# A minibinder against an Acinetobacter glutamine amidotransferase-related protein

A phenylalanine in a loop near the amino terminus marked one flank of the site on this glutamine amidotransferase-related protein from Acinetobacter. Beside it lay a largely nonpolar surface crossed by a β-strand, against which an 85-residue minibinder was designed. Nothing was tested at the bench: all structures and binding outcomes were computed.

Target sequence: MSTTNAFPKTIYAIQHLAFEDLGSLEDVFYQLGFRVRYFEAGVDDLTAAFAHDGLTIILGGPIGVYETEDYPFLKAEIALLKQRLAADKPTLGICLGAQLIAYALG

Starting binder: DKEDLIDELFKVLKKKEKELKKKDGDYSIRIEPLAKSASSPYVIIHVNKPEIIAKIIKPILEVLIKYGSSLTIAIDDDPEAFKSQ

Predicted starting complex, target first:
């Protein structure tokens, strides 16, 4: 690869309870030269989505960030997120995702 | 330069806010820059309506691509989401 980009071509998007996708924004990402791959928290292994060098988008969901007893997968997601934020990798959180970022940073 | 990125993000989002207010004067976008560390910025974007979120993602990405920088961005429509420290 002879061209250096700030963002690798794949964007990883984390869903919660299959609540949201990017919808029409996928076309925007595609036109900007990106591809989107979805991961579902509590179903998929999120390690790769939080470890990659490109943009990770943490989507919303119909749950609260503090509901870790009802939704235990949040504990593992928060741990991976803490590692990613410490590594300064590009991260965008929306609604629940924004609350997860704030919680992970303390 | 991450300071230039944040300044451009502010300009782009305030312009978007003005455009949205032409359709509904109640729309609001507020930008709160923070720091994870001295060299690692973090931006909270507060919107007062959830439908604003889909309208600002493209401008945000265009700024990130233009400046080639990493940034942590949090977008939320809940004004109480970030006050529990």
């Amino acid at each position: 690869m002879s061209t250096t980009n700030a963002f690798p071509k794949t964007i990883y998007a984390i869903q919660h309870l299959a609540f949201e996708d990017l919808g029409s924004l996928e076309d925007v990402f595609y036109q900007l030269g990106f591809r989107v791959r979805y991961f579902e928290a509590g179903v998929d292994d999120l390690t790769a989505a939080f470890a990659h060098d490109g943009l990770t988008i943490i989507l919303g969901g119909p749950i609260g960030v503090y509901e870790t007893e009802d939704y235990p997968f949040l504990k593992a997601e928060i741990a991976l997120l803490k590692q990613r934020l410490a590594a300064d990798k590009p991260t965008l959180g929306i609604c629940l995702g924004a609350q997860l970022i704030a919680y992970a940073l303390g | 330069d991450k300071e230039d990125l944040i300044d451009e993000l502010f300009k782009v989002l305030k312009k978007k806010e003005k455009e949205l207010k032409k359709k509904d004067g109640d729309y609001s976008i507020r930008i709160e820059p923070l720091a994870k560390s001295a060299s690692s910025p973090y931006v909270i974007i507060h919107v007062n309506k959830p439908e604003i979120i889909a309208k600002i993602i493209k401008p945000i990405l265009e700024v990130l691509i233009k400046y080639g920088s990493s940034l942590t961005i949090a977008i939320d429509d809940d004004p109480e989401a970030f006050k529990s420290q």

The binder's third strand paired with target Thr91, Gly93 and Cys95 through backbone hydrogen bonds. Its second helix covered the target's Leu25, Val28, Phe29, Leu32, Phe34 and that loop phenylalanine, Phe7. Across the paired strands, binder Tyr42 and Thr72 met target Ile101. Each mutant carried replacements in the binder and was compared with the reference, the best design up to that point.

## L61H, D76F and F82M

The L61H/D76F/F82M mutant was predicted to keep the binding strength of the reference, and was not retained. In the second helix, His61 still touched target Phe29, exchanging Leu32 for Ile11 and Phe34. Phe76, in the third strand, gave up a hydrogen bond to target Gln99 but packed against it, while Met82 lost its hold on target Ala98 and Ala102. Gains and losses may have cancelled.

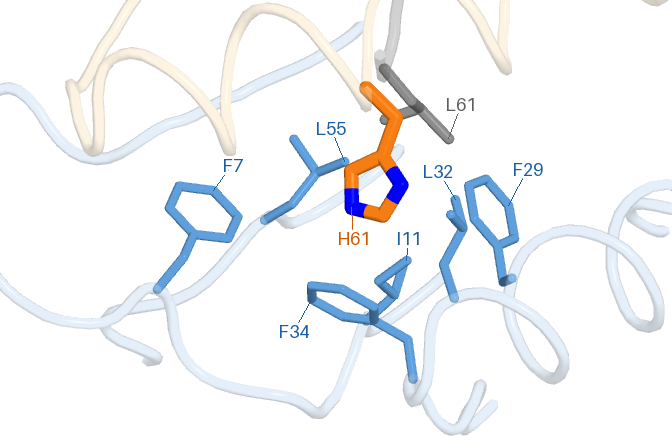
L61H near target Ile11, Phe29, Leu32 and Phe34, with the old side chain gray, the new one orange and target residues blue. In every panel, a dashed line is a polar contact in that particular model; the discussion ignores those that don't recur across predictions.

## K36L, L61M and S70P

With K36L, L61M and S70P, the binder was expected to bind less strongly, so the starting design remained the reference. Met61 reached more of the target's nonpolar surface, and Pro70 settled against the target loop from Asp88 to Pro90. Leu36, however, could not reproduce the lysine's salt bridge to target Asp88 or its hydrogen bond to the Leu85 backbone. Broader packing was apparently insufficient.

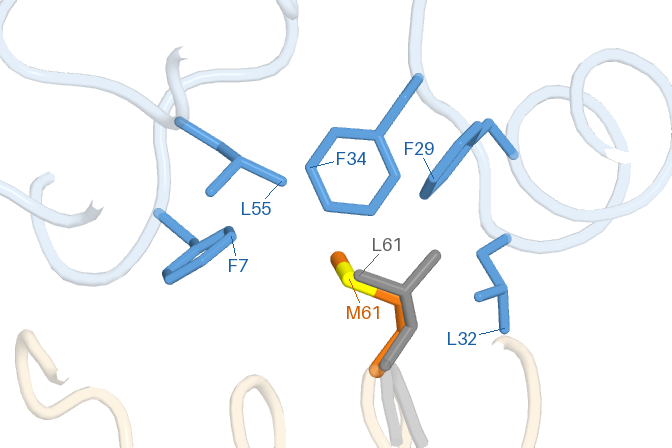
L61M among target Phe7, Phe29, Leu32, Phe34 and Leu55.

## K58L, S69E and D76E

Together, K58L, S69E and D76E strengthened predicted binding, and all three passed into a new reference. Leu58 lay against target Val28 as the lysine had, plausibly a better match for a nonpolar neighbor. Glu69 only grazed target Phe7, and Glu76 retained Ala98 while releasing Cys95 and Gln99.

Elsewhere, binder Leu61 gained target Phe34 and binder Ile65 gained Phe7. Target Asp88 lost its bonds to binder Lys36 and Ser40, but paired with Lys2 and accepted a backbone hydrogen bond from Ser70. No single replacement could be credited.

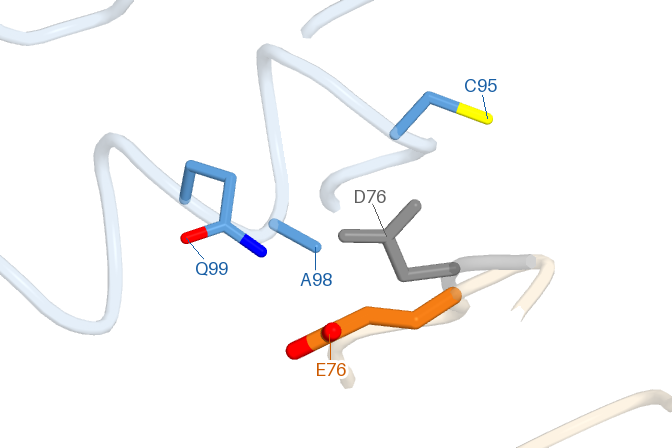
D76E beside target Cys95, Ala98 and Gln99.

## I53P and E69L

The I53P/E69L pair was judged neutral for predicted binding and was set aside. Pro53, in the second helix, preserved the isoleucine's contact with target Ile94, and Leu69 was as peripheral to target Phe7 as the glutamate. Binder Ile57 traded target Phe29 for Ile94, apparently an even exchange.

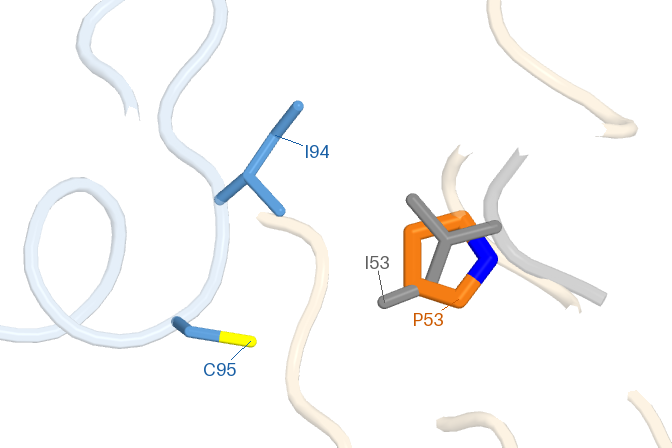
I53P near target Ile94 and Cys95.

## S70F and I75H

The S70F/I75H mutant showed greatly reduced binding in the prediction and was discarded. No reliable bound arrangement emerged, so its contacts could not be read. Ser70 had fitted closely against the target's Asp88 loop, and Ile75 had rested on target Leu92 within the strand pairing. A bulky ring at the first site or a polar one at the second might have been disruptive.

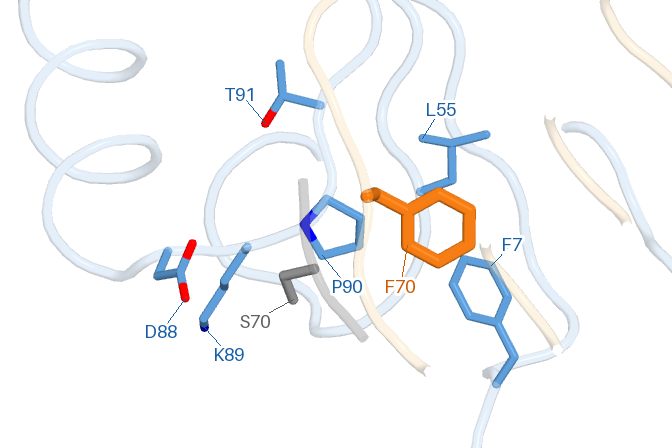
S70F, laid onto the reference pose, near target Asp88, Lys89 and Pro90.

## D24N and K83A

D24N and K83A made computed binding essentially no different, and neither was kept. Neither the loop position 24 nor the helical position 83 had a lasting target contact before or after, which probably explained why their charges were dispensable.

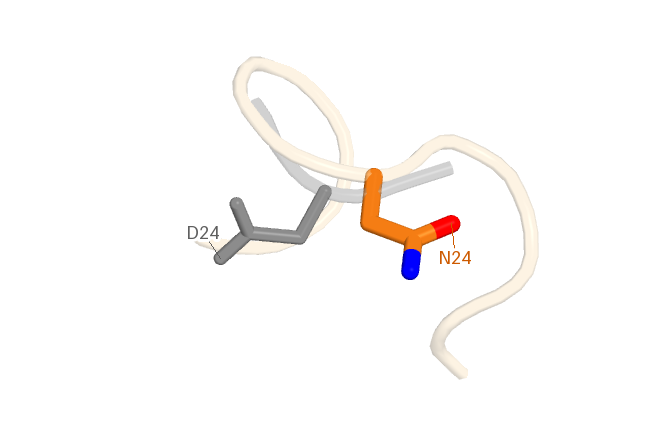
D24N, with no target residue close enough to be drawn.

## Y42F, G68F and S70Y

The modelled interaction of the Y42F/G68F/S70Y mutant lost much strength, leaving the reference in place. Phe42 preserved the tyrosine's packing on target Ile101 and Leu105, and Phe68 added a contact with Phe7. Tyr70 still touched the target loop but lacked the serine's hydrogen bond to the Asp88 backbone. Binder Leu71 also lost its backbone bond to target Thr91, suggesting that the enlarged binder loop had pried open one end of the strand pairing.

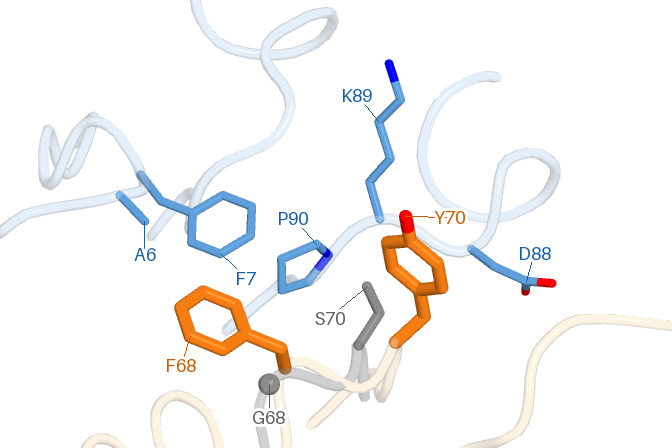
S70Y and G68F beside target Ala6, Phe7, Asp88, Lys89 and Pro90.

## K36E, L64F and T72D

Given K36E, L64F and T72D, the binder was predicted to bind far less strongly, and these were dropped. Glu36 left target Leu105, and Phe64 moved from target Phe7 to Leu55 and Pro90. Asp72 kept target Leu85 but lost Ile101, and the bond between binder Leu71 and target Thr91 again opened. A carboxylate is costly to bury and was probably ill suited to the threonine's nonpolar surroundings.

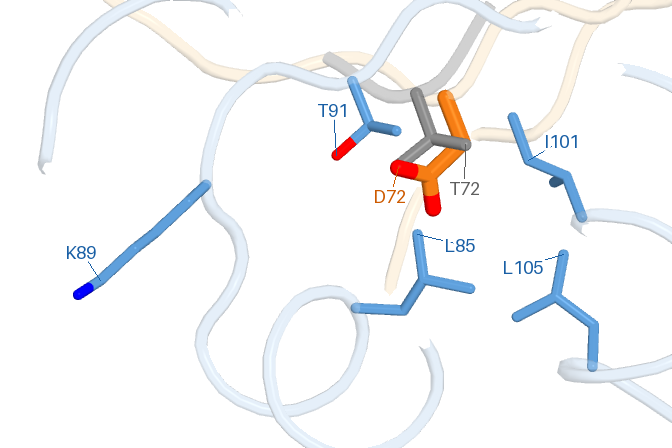
T72D near target Leu85, Thr91, Ile101 and Leu105.

## I65V, I75V and E76L

I65V, I75V and E76L left predicted binding about unchanged and were not adopted. Val65 retained target Phe7 and Phe34, and Leu76 retained Ala98. Val75 no longer reached target Leu92 but preserved the backbone bonds to Gly93 and Cys95, consistent with the preference of β-branched residues for strands. New packing by the second helix may have offset the loss.

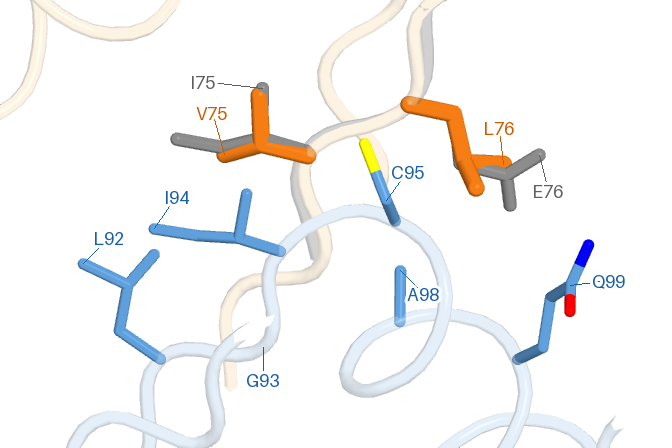
I75V and E76L along target Leu92, Gly93, Cys95 and Ala98.

## A54E and G68N

The A54E/G68N combination counted as a winner for predicted binding and became the reference. Glu54, like the alanine, scarcely met target Leu25. Where the loop glycine had made no stable contact, Asn68 packed against target Ala6 and Phe7 and hydrogen-bonded to the Phe7 backbone. Binder Leu64 also gained target Leu55, while Ile57 shifted from Phe29 to Ile94. An amide suits exposed backbone, making Asn68 the likelier contributor, although it was never tested alone.

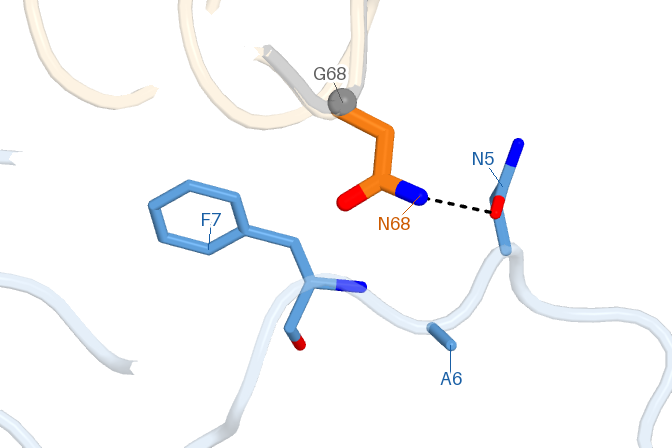
G68N beside target Asn5, Ala6 and Phe7.

## L64V, I65M and E76P

The L64V/I65M/E76P mutant showed reduced binding in the model and was rejected. Val64 reached neither target Phe7 nor Leu55, and Met65 kept Phe34 but let go of Phe7. Pro76 still touched target Ala98. Binder Lys36 and Ser40 recovered their bonds to target Asp88, but these seemingly could not repay the thinner packing around Phe7.

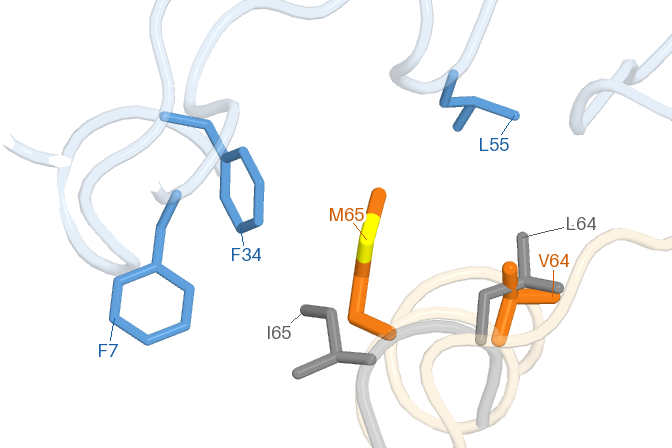
I65M and L64V near target Phe7, Phe34 and Leu55.

## T72Q and I75W

T72Q with I75W made predicted binding much weaker, and the reference stood. Gln72 lost target Ile101, as aspartate had. Trp75 exchanged target Leu92 for Ile94 and gave up the backbone bond to Cys95. The binder shifted, and its Ile53 and Ile57 came away from target Ile94, as though the indole had displaced them.

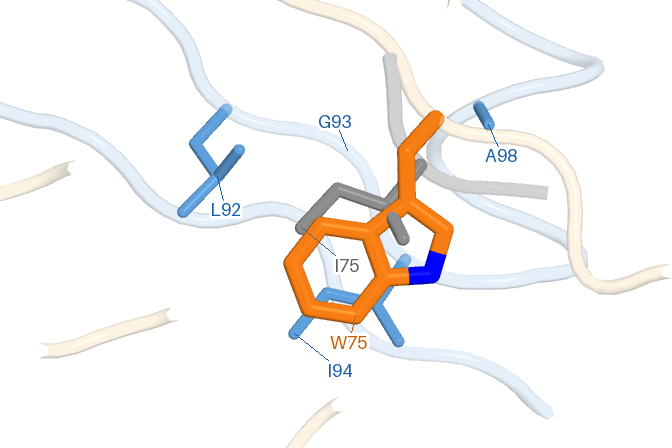
I75W among target Leu92, Gly93, Ile94 and Ala98.

## K2L, L61M and L64I

The computed interaction of the K2L/L61M/L64I mutant lost strength against the reference, which was kept. Leu2, in the first helix, abolished the salt bridge with target Asp88. Met61 added target Leu55 as Ile64 relinquished it, and binder Ile65 slipped off Phe7. Either the missing charge or the rearranged helix packing could have been responsible.

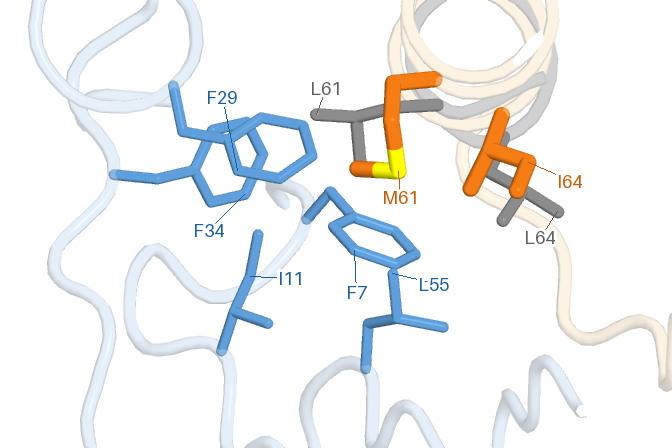
L61M and L64I near target Phe7, Phe29, Phe34 and Leu55.

## E54K, N68L and L71Y

Carrying E54K, N68L and L71Y, the binder was expected to bind much less strongly, and none was carried forward. Lys54 made no persistent contact. Leu68 touched target Asn5 through Phe7, but its side chain could not replace the asparagine's hydrogen bond. Tyr71 kept its backbone bond to target Thr91 and added Leu55 and Pro90. Binder Ile53 lost target Ile94 and binder Leu61 lost Phe34, hinting that the new bulk had unsettled the helix.

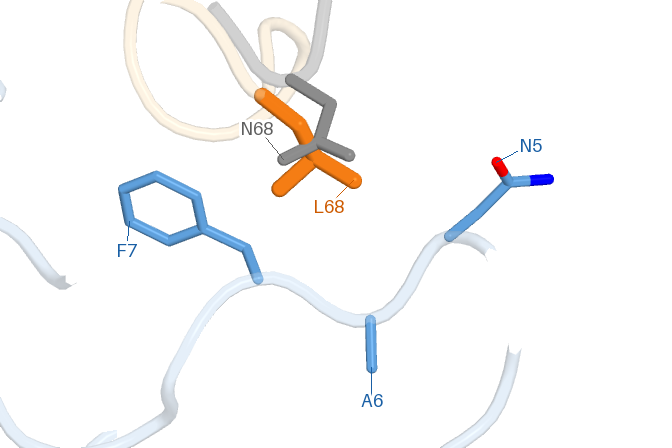
N68L beside target Asn5, Ala6 and Phe7.

## S40N and K49D

S40N and K49D left modelled binding about where it was, so the reference did not change. The loop serine had only brushed the target, whereas Asn40 touched target Asp88 and hydrogen-bonded to the Leu85 backbone. Position 49 stayed out of contact. The contacts did not explain why the added bond brought no benefit.

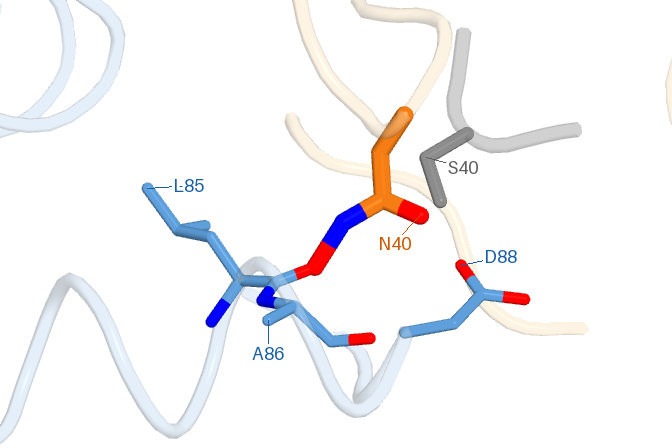
S40N near target Leu85, Ala86 and Asp88.

## L64W and I73V

The L64W/I73V pair ranked as a loser for predicted binding and was abandoned. Trp64 kept target Phe7 and Leu55, and Val73 kept Leu92 and the backbone bonds to Thr91 and Gly93. The differences lay nearby: binder Ile57 moved from target Ile94 to Phe29, and binder Ser70 lost packing against Asp88. A subtly poorer fit was possible, but the contacts gave no clear cause.

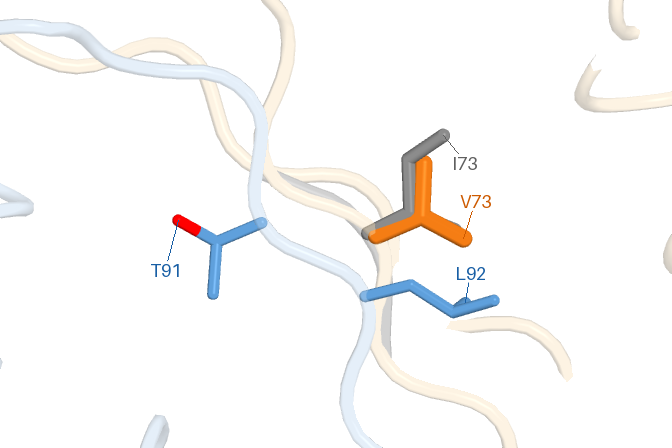
I73V beside target Thr91 and Leu92.

## What the target wanted from a binder

The best design carried A54E, K58L, G68N, S69E and D76E. It was predicted to bind better than the starting design, with a confidently modelled interface.

Final binder: DKEDLIDELFKVLKKKEKELKKKDGDYSIRIEPLAKSASSPYVIIHVNKPEIIEKIILPILEVLIKYNESLTIAIEDDPEAFKSQ

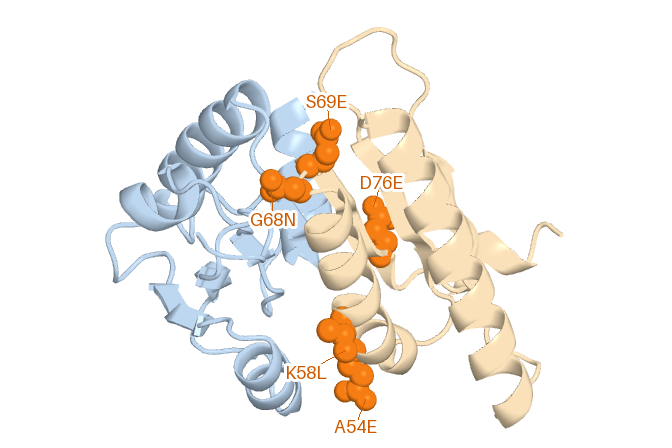
The final complex, with the target pale blue, the binder pale orange and the side chains differing from the start as orange spheres.

The predictions favored an intact pairing of binder Leu71, Ile73 and Ile75 with target Thr91, Gly93 and Cys95. Compact β-branched residues suited this strand: threonine at 72, facing target Leu85 and Ile101, and isoleucine or valine at 75. Binder Tyr42 covered target Ile101 and Leu105, while position 76 accepted varied side chains.

Along the second helix, they favored aliphatic residues at 53, 57, 58, 61, 64 and 65, especially leucine at 64 against target Phe7 and Leu55. At the rim, the preferred design used polar partners: Asn68 for the target Phe7 backbone, Ser70 for the Asp88 backbone and Lys2 for its carboxylate.

The choices to avoid, each seen only alongside other replacements, were rings at binder positions 70 and 75, aspartate or glutamine at 72, large nonpolar residues at 68, methionine at 61 and departures from leucine at 64. Added contacts generally brought no predicted gain when the strand pairing or the packing around target Phe7 was disturbed.